# Redesigning a minibinder against Actinomyces acylphosphatase

Target, acylphosphatase from Actinomyces: MSTPTGTQPPAPTRTVHALVSGTVQGVGFRYHCAYTAQDLGLVGQVRNLPDGDVEVMAQGAAPDVARLLTWLHHGPRWASVSRVTVTDLRPGALEATGFEITG

Starting minibinder, 76 residues: SEEDKEALLTLKELQEDNEILKELMENKDNPKMRKIIDIIIKYLKRVLKKMPNHKVVRKLAKKLLKKVKKLKKEVQ

Predicted complex (target, then binder):
């Protein structure tokens, strides 16, 4: 009689694109987003778009991606988030090694 | 031109960086703010690397970088 000797599988990788709408530029959103993503161990990027939205691309363990998405719905103290539009990308699609502000 | 459009967008973003400095000054005892300072420094260095020939952007980015580095010393 033998007992399996494996480890628990790692959490699945999730890769997302998020557009954050509202009063979200000029309020430190990118910096607080990058802090949050880095604290969660995520890779990807955040930038301001010319239309006033903030664009986030994030990749990592699915529970940690979910936590970032939850934070995006609230943002930092002075932000007023009206909508977060999330698109799942192919897991592992980002080649990033850290989380950076790109614009 | 495309370079002018990118420069204008970058100047707008650096204006936002001024506002975050106010928040950092108001909250300099918060450990989160020390990490955000490092994030800002990294971004400003990226701006300087990406726009080697745009004098106005570079002047503003260098001015902000100097301010942020001074703040970093005050909160350590």
């Amino acid at each position: 009689m033998s007992t399996p000797t494996g480890t628990q599988p790692p959490a699945p990788t999730r890769t997302v694109h998020a557009l954050v709408s509202g009063t979200v530029q000029g309020v430190g959103f990118r910096y607080h987003c990058a802090y949050t993503a880095q604290d969660l161990g995520l890779v990807g990027q955040v930038r301001n778009l010319p239309d006033g939205d903030v664009e986030v691309m994030a990749q990592g363990a699915a529970p940690d991606v979910a936590r970032l998405l939850t934070w995006l719905h609230h943002g930092p103290r002075w932000a007023s988030v009206s909508r977060v539009t999330v698109t799942d990308l192919r897991p592992g699609a980002l080649e990033a090694t850290g989380f950076e502000i790109t614009g | 031109s495309e370079e002018d459009k990118e420069a204008l967008l970058t100047l707008k973003e650096l204006q936002e960086d001024n506002e975050i400095l106010k928040e950092l000054m108001e909250n300099k005892d918060n450990p989160k703010m020390r990490k955000i300072i490092d994030i800002i420094i990294k971004y400003l260095k990226r701006v300087l690397k990406k726009m080697p020939n745009h004098k106005v952007v570079r002047k503003l980015a260098k001015k902000l970088l100097k301010k942020v580095k001074k703040l970093k010393k005050e909160v350590q």

The site centered on a target helix carrying R30, Y31, H32, Y35, Q38 and D39. Around it lay the target's Q25 to G28 loop, its N48 to P50 segment and its chain end, E100 to G103. Binder helix 1 placed E16 by the loop, E16 and D17 beside target R30, and I20 against target G28 and Y31. Binder helix 2 laid I36, I39 and I40 along the target helix, then reached target E100 with K42 and R46, and target I101 with Y43.

All structures and binding outcomes here were computational predictions, and none was measured experimentally. Each trial made one or more mutations in the binder that had fared best so far, called the current lead.

## The target helix and the neighboring strand

In trial 1, I20H was predicted to impair binding. The helix 1 isoleucine had rested against target G28 and Y31, whereas the histidine variant could not be placed reliably. A rigid, polar ring may have fitted this spot less well than an aliphatic chain. The starting design remained the current lead.

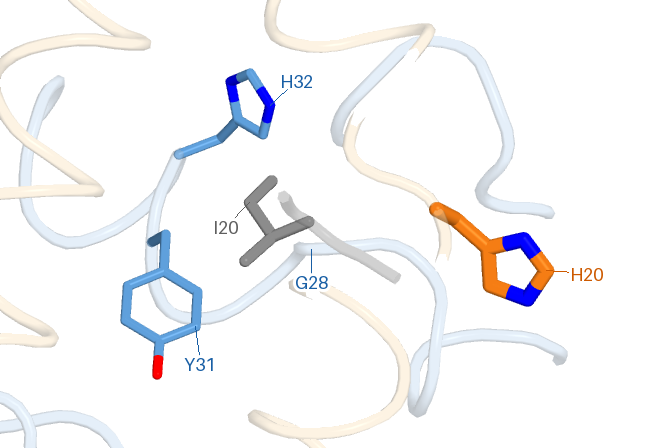
I20H laid onto the earlier design's pose, with the old side chain gray, the new one orange and target G28, Y31 and H32 blue. Each close-up shows one of several predicted models, with close polar atoms joined by dashes; a bond that most other predictions lack is treated as absent in the text.

Trial 2 made K42N in helix 2, which was predicted to be beneficial. The lysine had lain against target E100 and formed a salt bridge with it, while asparagine kept no lasting contact with the target. The contacts did not explain the gain, although exposed salt bridges often contribute little because water competes for both charges. K42N was carried forward.

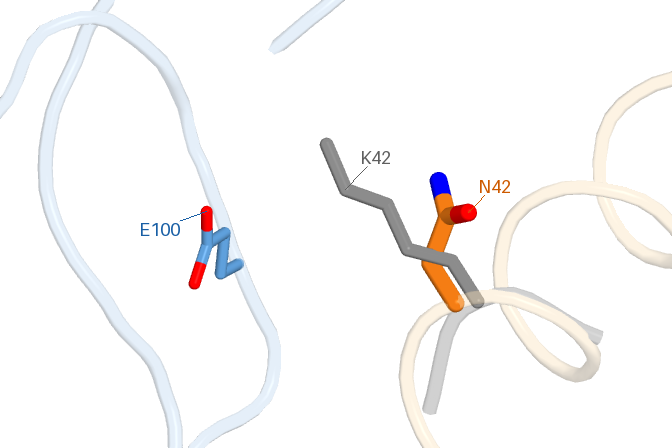
K42N beside target E100.

Y43M, in trial 3, was predicted to be severely damaging. The tyrosine on helix 2 had leaned on target I101, and with methionine the binder's placement became uncertain. A flat ring probably offered support there that a flexible chain could not. The current lead kept Y43.

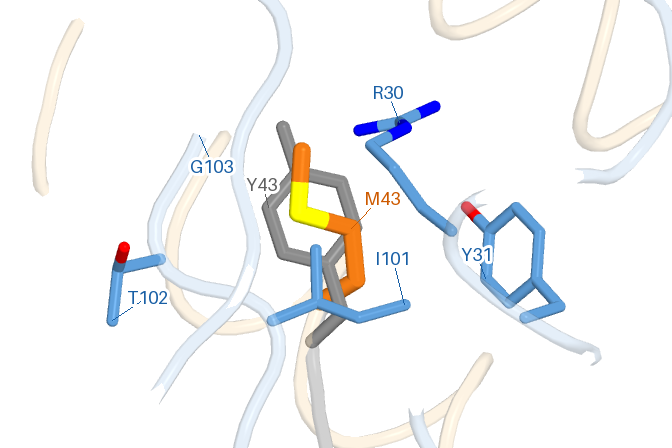
Y43M with target R30, Y31 and I101 to G103.

Trial 4 paired I20R with K35R, and the calculation disfavored the pair. Binder R20 exchanged packing against target Y31 for a hydrogen bond to target H32. On helix 2, R35 stayed against target Y35, adding a hydrogen bond to it and a salt bridge to target D39. Meanwhile, binder D17 lost its salt bridge to target R30. The new polar contacts apparently did not repay the losses, but neither mutation could be blamed alone. The pair was dropped.

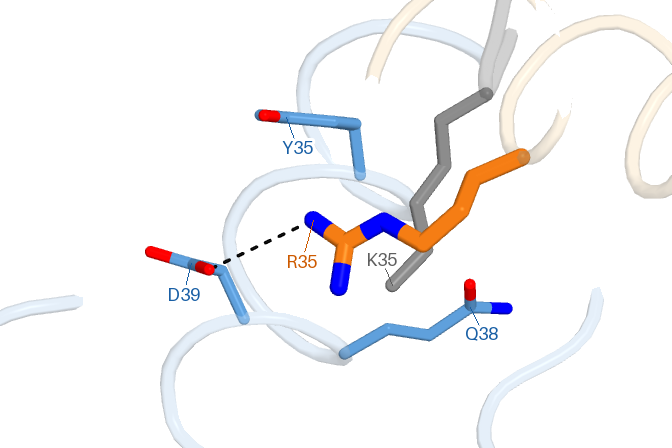
K35R with target Y35, Q38 and D39.

Together, I36F and Y43H were predicted to improve binding in trial 5. Binder I36 had touched target H32 and Y35, and the larger phenylalanine reached target Y31 as well, plausibly a good match for that aromatic patch. Binder H43 preserved both a ring and the contact with target I101. The gain belonged to the pair and came despite the loss of the salt bridge between binder D17 and target R30. Both mutations entered the current lead.

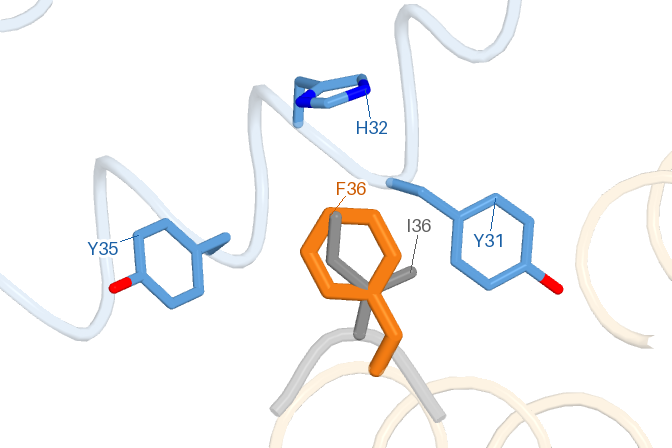
I36F among target Y31, H32 and Y35.

## The middle of helix 2 and its surroundings

Trial 6 tested I37A, and the variant was predicted to bind worse. Neither residue made steady contact with the target, so the interface offered no direct explanation. Shortening the side chain may have loosened the binder's own packing, which holds its contact residues in place. I37 stayed.

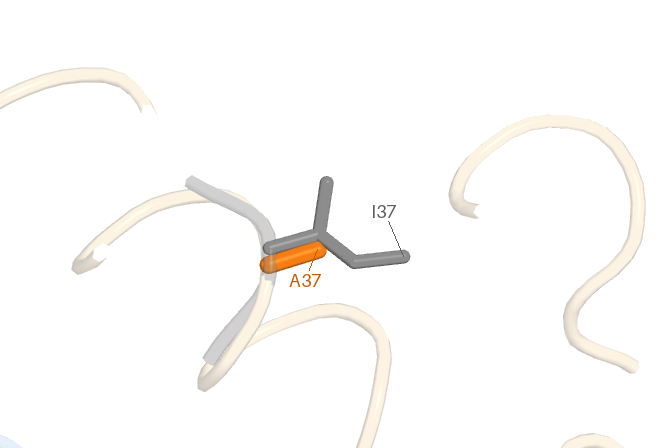
I37A, with no target residue near enough to be drawn.

The calculation strongly disfavored I39T in trial 7. Binder I39 had nestled among target Y31, A34, Y35, Q38 and I101, bridging the helix and the strand, while the threonine variant had no dependable bound arrangement. Threonine is branched like isoleucine but smaller and polar, so it probably underfilled a largely hydrophobic hollow. The current lead retained I39.

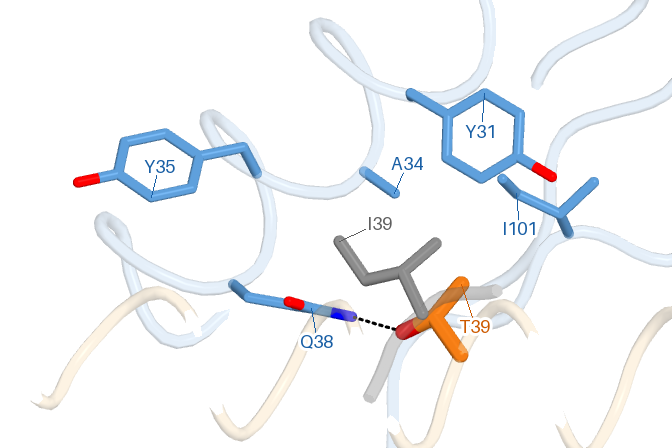
I39T with target Y31, A34, Y35, Q38 and I101.

Trial 8 combined E16D, K32R and I40Y, a set predicted to be highly deleterious. Binder D16 kept the salt bridge to target R30, but its backbone hydrogen bond partner shifted from target G28 to G26. Binder R32 and Y40 still met target Y35 and Y31, respectively. Binder D17 even regained its bridge to target R30, and binder K35 gained a hydrogen bond to the target backbone at Y35. These contacts did not account for so large a setback or single out a culprit. All three mutations were discarded.

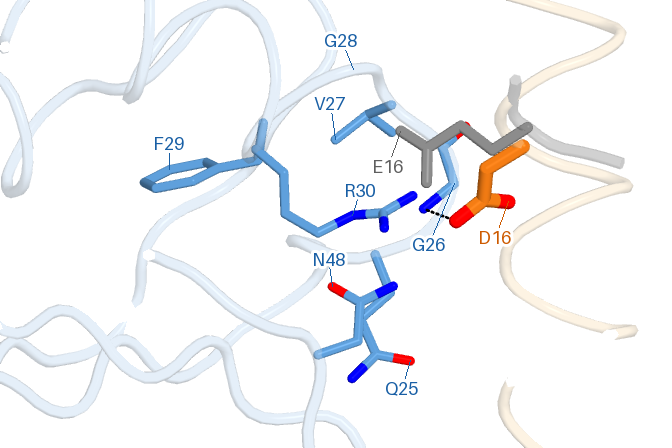
E16D with target Q25 to R30 and N48.

Trial 9 combined K35R, I40M and K45R, a set predicted to be highly advantageous. Where binder K35 had simply rested on target Y35, arginine stretched along target Y35, Q38 and D39, hydrogen bonding to the Y35 backbone and forming a salt bridge with D39. Binder M40 maintained the contact with target Y31, and position 45 had no steady target partner before or after. Elsewhere, binder E16 gained a hydrogen bond to the backbone of target V27, and binder N42 settled against target E100.

Arginine's reach and charge plausibly suited this acidic end of the target helix. However, K35R had also been in the disfavored pair of trial 4 and was never tested alone, so the credit remained shared. All three mutations were carried forward.

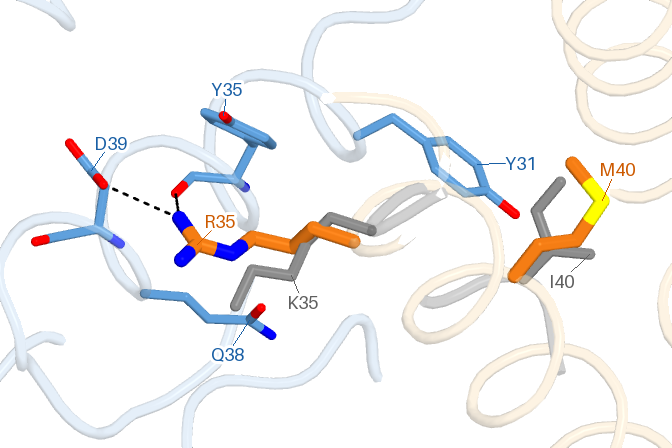
K35R and I40M with target Y31, Y35, Q38 and D39.

## Helix 1 and the target loop

On its own, E16D was predicted to impair binding in trial 10. The glutamate had touched target G26, hydrogen bonded to the backbone of target V27 and G28, and paired with target R30. Aspartate retained only the salt bridge, and binder R35 also lost its bridge to target D39. Being one methylene shorter, aspartate probably had more difficulty engaging the loop and the arginine together. E16 was kept.

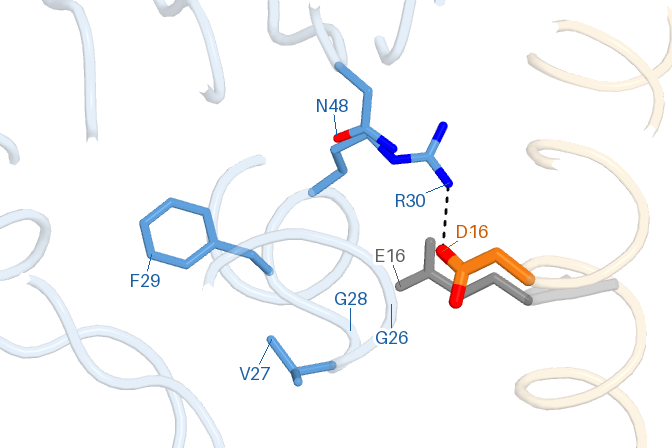
E16D with target G26 to R30 and N48.

With E16G, in trial 11, the design was predicted to bind far worse. Glycine held none of the glutamate's contacts, and binder R35 slipped away from target Q38. Losing the charge as well as the reach likely explained why this cost more than aspartate alone, and glycine can also destabilize a helix. The current lead was unchanged.

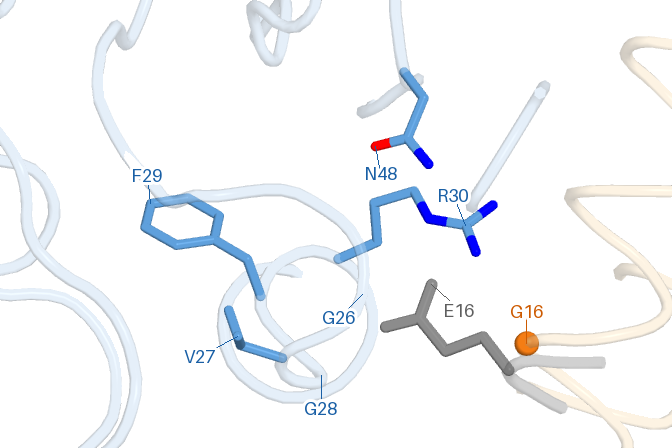
E16G beside target G26 to R30 and N48.

Trial 12 introduced I20M, which was predicted to be neutral. Methionine lay against target Y31 as isoleucine had, suggesting that another nonpolar chain could do the same job. Nearby, binder E16 traded its hydrogen bond to the backbone of target V27 for one to target N48. With no clear gain, I20 remained.

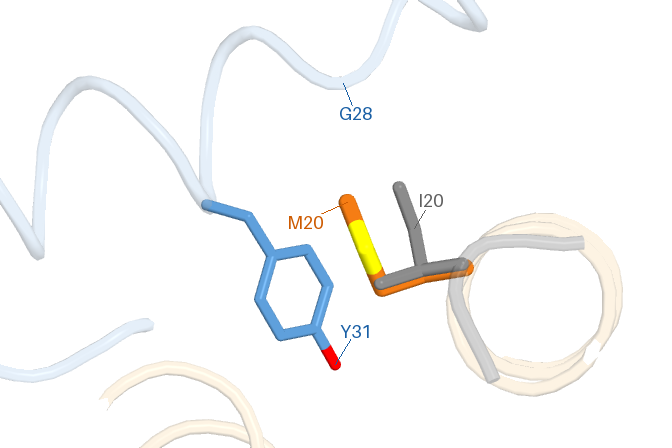
I20M with target G28 and Y31.

In trial 13, E13N was favored by the calculation. The helix 1 glutamate had touched target R30 and G103, whereas asparagine sat against target R30 and N48 and hydrogen bonded to the latter. Binder D17 recovered its salt bridge to target R30, and binder E16 and K50 gained hydrogen bonds to the target backbone at G26 and T102, respectively. A short, neutral amide may have suited target N48 while easing the crowding of negative charges on helix 1. E13N joined the current lead.

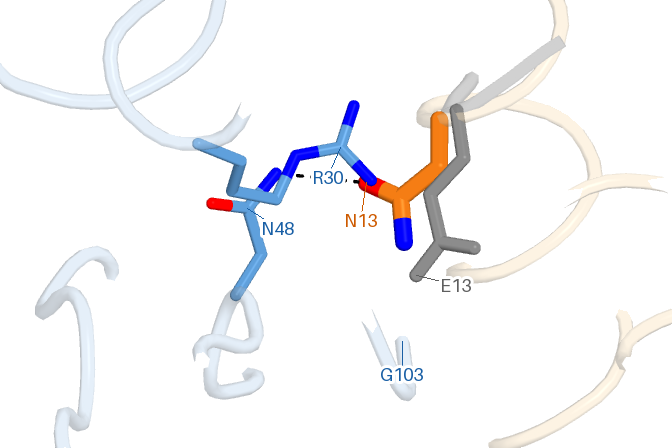
E13N with target R30, N48 and G103.

## Polar contacts along both helices

I20Q, K32I and R46N were predicted to be tolerated together in trial 14, with no clear change. Binder Q20 and I32 preserved the contacts with target Y31 and Y35, respectively. Binder R46 had formed a salt bridge with target E100 and touched target T102, while asparagine instead hydrogen bonded to target E100 and the backbone of target I101.

On helix 1, E16 switched a hydrogen bond from target G28 to N48, N13 drew away from target R30, and D17 no longer rested on target Y31. Gains and losses may have balanced, and the set was not adopted.

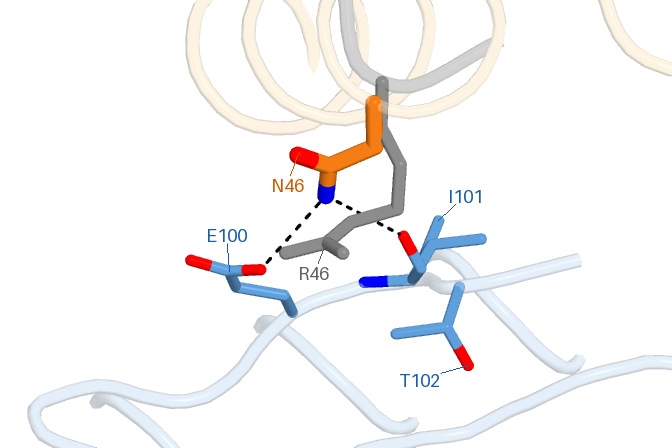
R46N with target E100, I101 and T102.

Trial 15 isolated K32R, and its predicted effect was neutral. Either side chain rested on target Y35, although binder K50 lost its hydrogen bond to the backbone of target T102. Taken with trial 14, this suggested that position 32 on helix 2 was fairly permissive. K32 stayed.

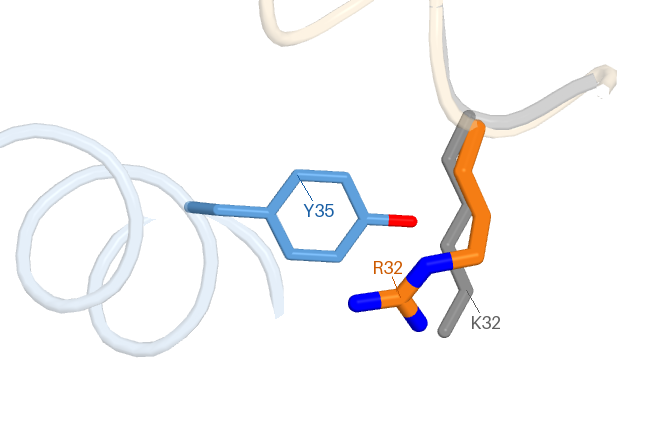
K32R beside target Y35.

The calculation disfavored the combination of N13Q, F36M and H43Y in trial 16. Binder Q13 kept the same target partners as asparagine. Binder M36 still touched target Y31 and H32 but no longer Y35, while binder Y43 reached target G103 as well as I101. Binder K32 also gained a hydrogen bond to target H32. Thinner coverage of the aromatic patch was one possible cause, though the three effects could not be separated. None was carried forward.

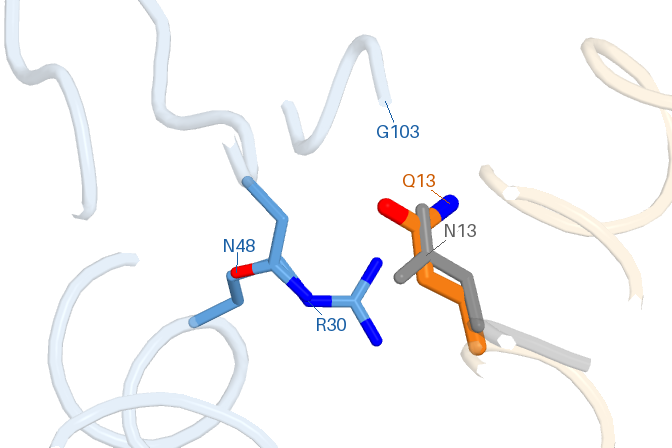
N13Q with target R30, N48 and G103.

Trial 17 made N13H and K50L, which were predicted to impair binding greatly. Binder H13 still touched and hydrogen bonded to target N48 but lost contact with target R30. On helix 2, leucine's hydrocarbon side chain could not replace the lysine's hydrogen bond to the backbone of target T102. That bond had vanished harmlessly in trial 15, so its loss alone seemed an insufficient explanation. The current lead kept N13 and K50.

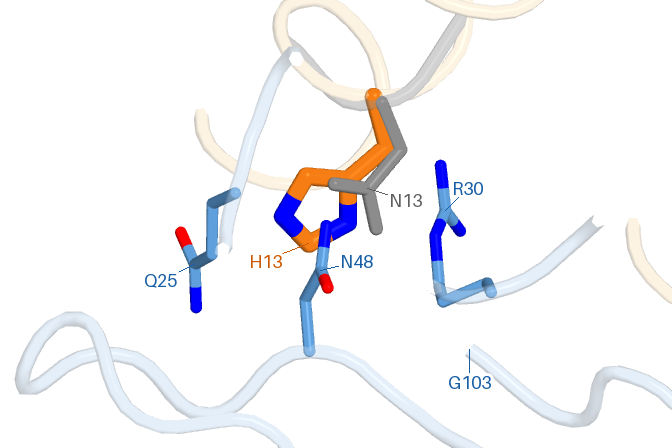
N13H with target Q25, R30, N48 and G103.

E16K was predicted to be very damaging in trial 18. Lysine still touched target G26, but the hydrogen bonds to the target backbone at G26 and G28 and the salt bridge to target R30 disappeared. Binder K50 also let go of target T102. Lysine cannot accept hydrogen bonds from backbone amides, and its positive charge was probably unwelcome beside the arginine. E16 was retained.

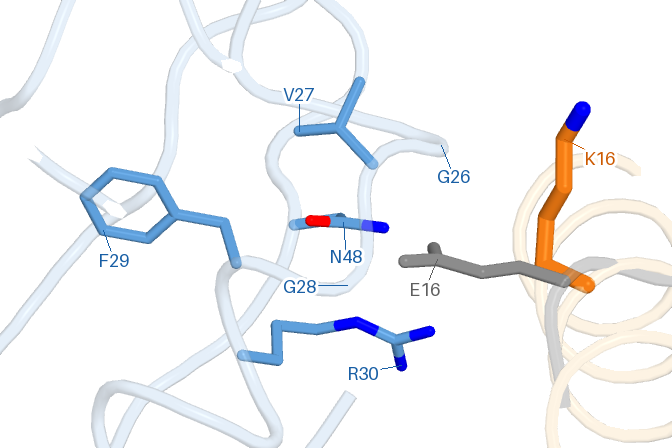
E16K with target G26 to R30 and N48.

In trial 19, K12D with N42R was predicted to be neutral. On helix 1, K12 had only grazed target Q25, and aspartate made no lasting target contact. Binder R42 lay against target E100 and formed a salt bridge with it, but binder R46 lost its own bridge to that residue. One arginine seemed merely to have replaced the other, and neither mutation was kept.

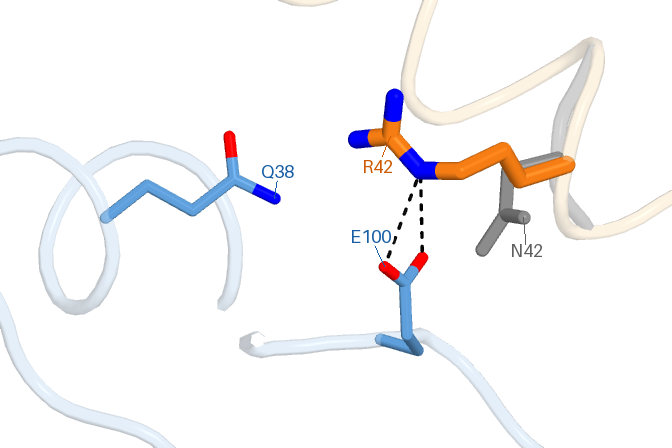
N42R with target Q38 and E100.

## The whole interface

The best design overall came from trial 13 and was predicted to bind far better than the start, with a confidently modelled interface. It carried E13N, K35R, I36F, I40M, K42N, Y43H and K45R.

Final sequence: SEEDKEALLTLKNLQEDNEILKELMENKDNPKMRRFIDIMINHLRRVLKKMPNHKVVRKLAKKLLKKVKKLKKEVQ

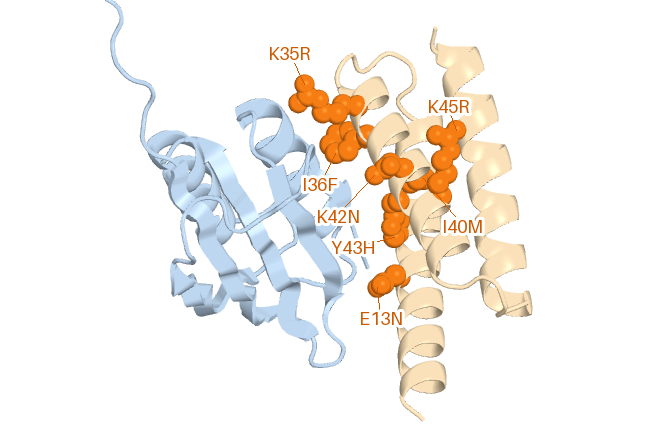
The final complex, with the target pale blue, the binder pale orange and side chains that differ from the start as orange spheres.

On binder helix 1, the predictions favored glutamate at 16, with the charge and length to engage both target R30 and the loop backbone. They favored asparagine at 13, against target N48. Position 20 accepted isoleucine or methionine against target Y31, and glutamine within a combination.

On helix 2, they favored hydrophobic isoleucine at 39 and a ring at 43 against target I101. Phenylalanine at 36 across the target's aromatic patch, arginine at 35 toward target D39 and methionine at 40 against target Y31 were favored as parts of combinations. Binder position 32 was permissive, and position 42 needed no salt bridge.

The predictions argued against shortening, removing or reversing the charge of the side chain at binder position 16, and against histidine at 20, threonine at 39 and methionine at 43. They also favored keeping binder I37 over a small alanine, even though it made no steady contact with the target.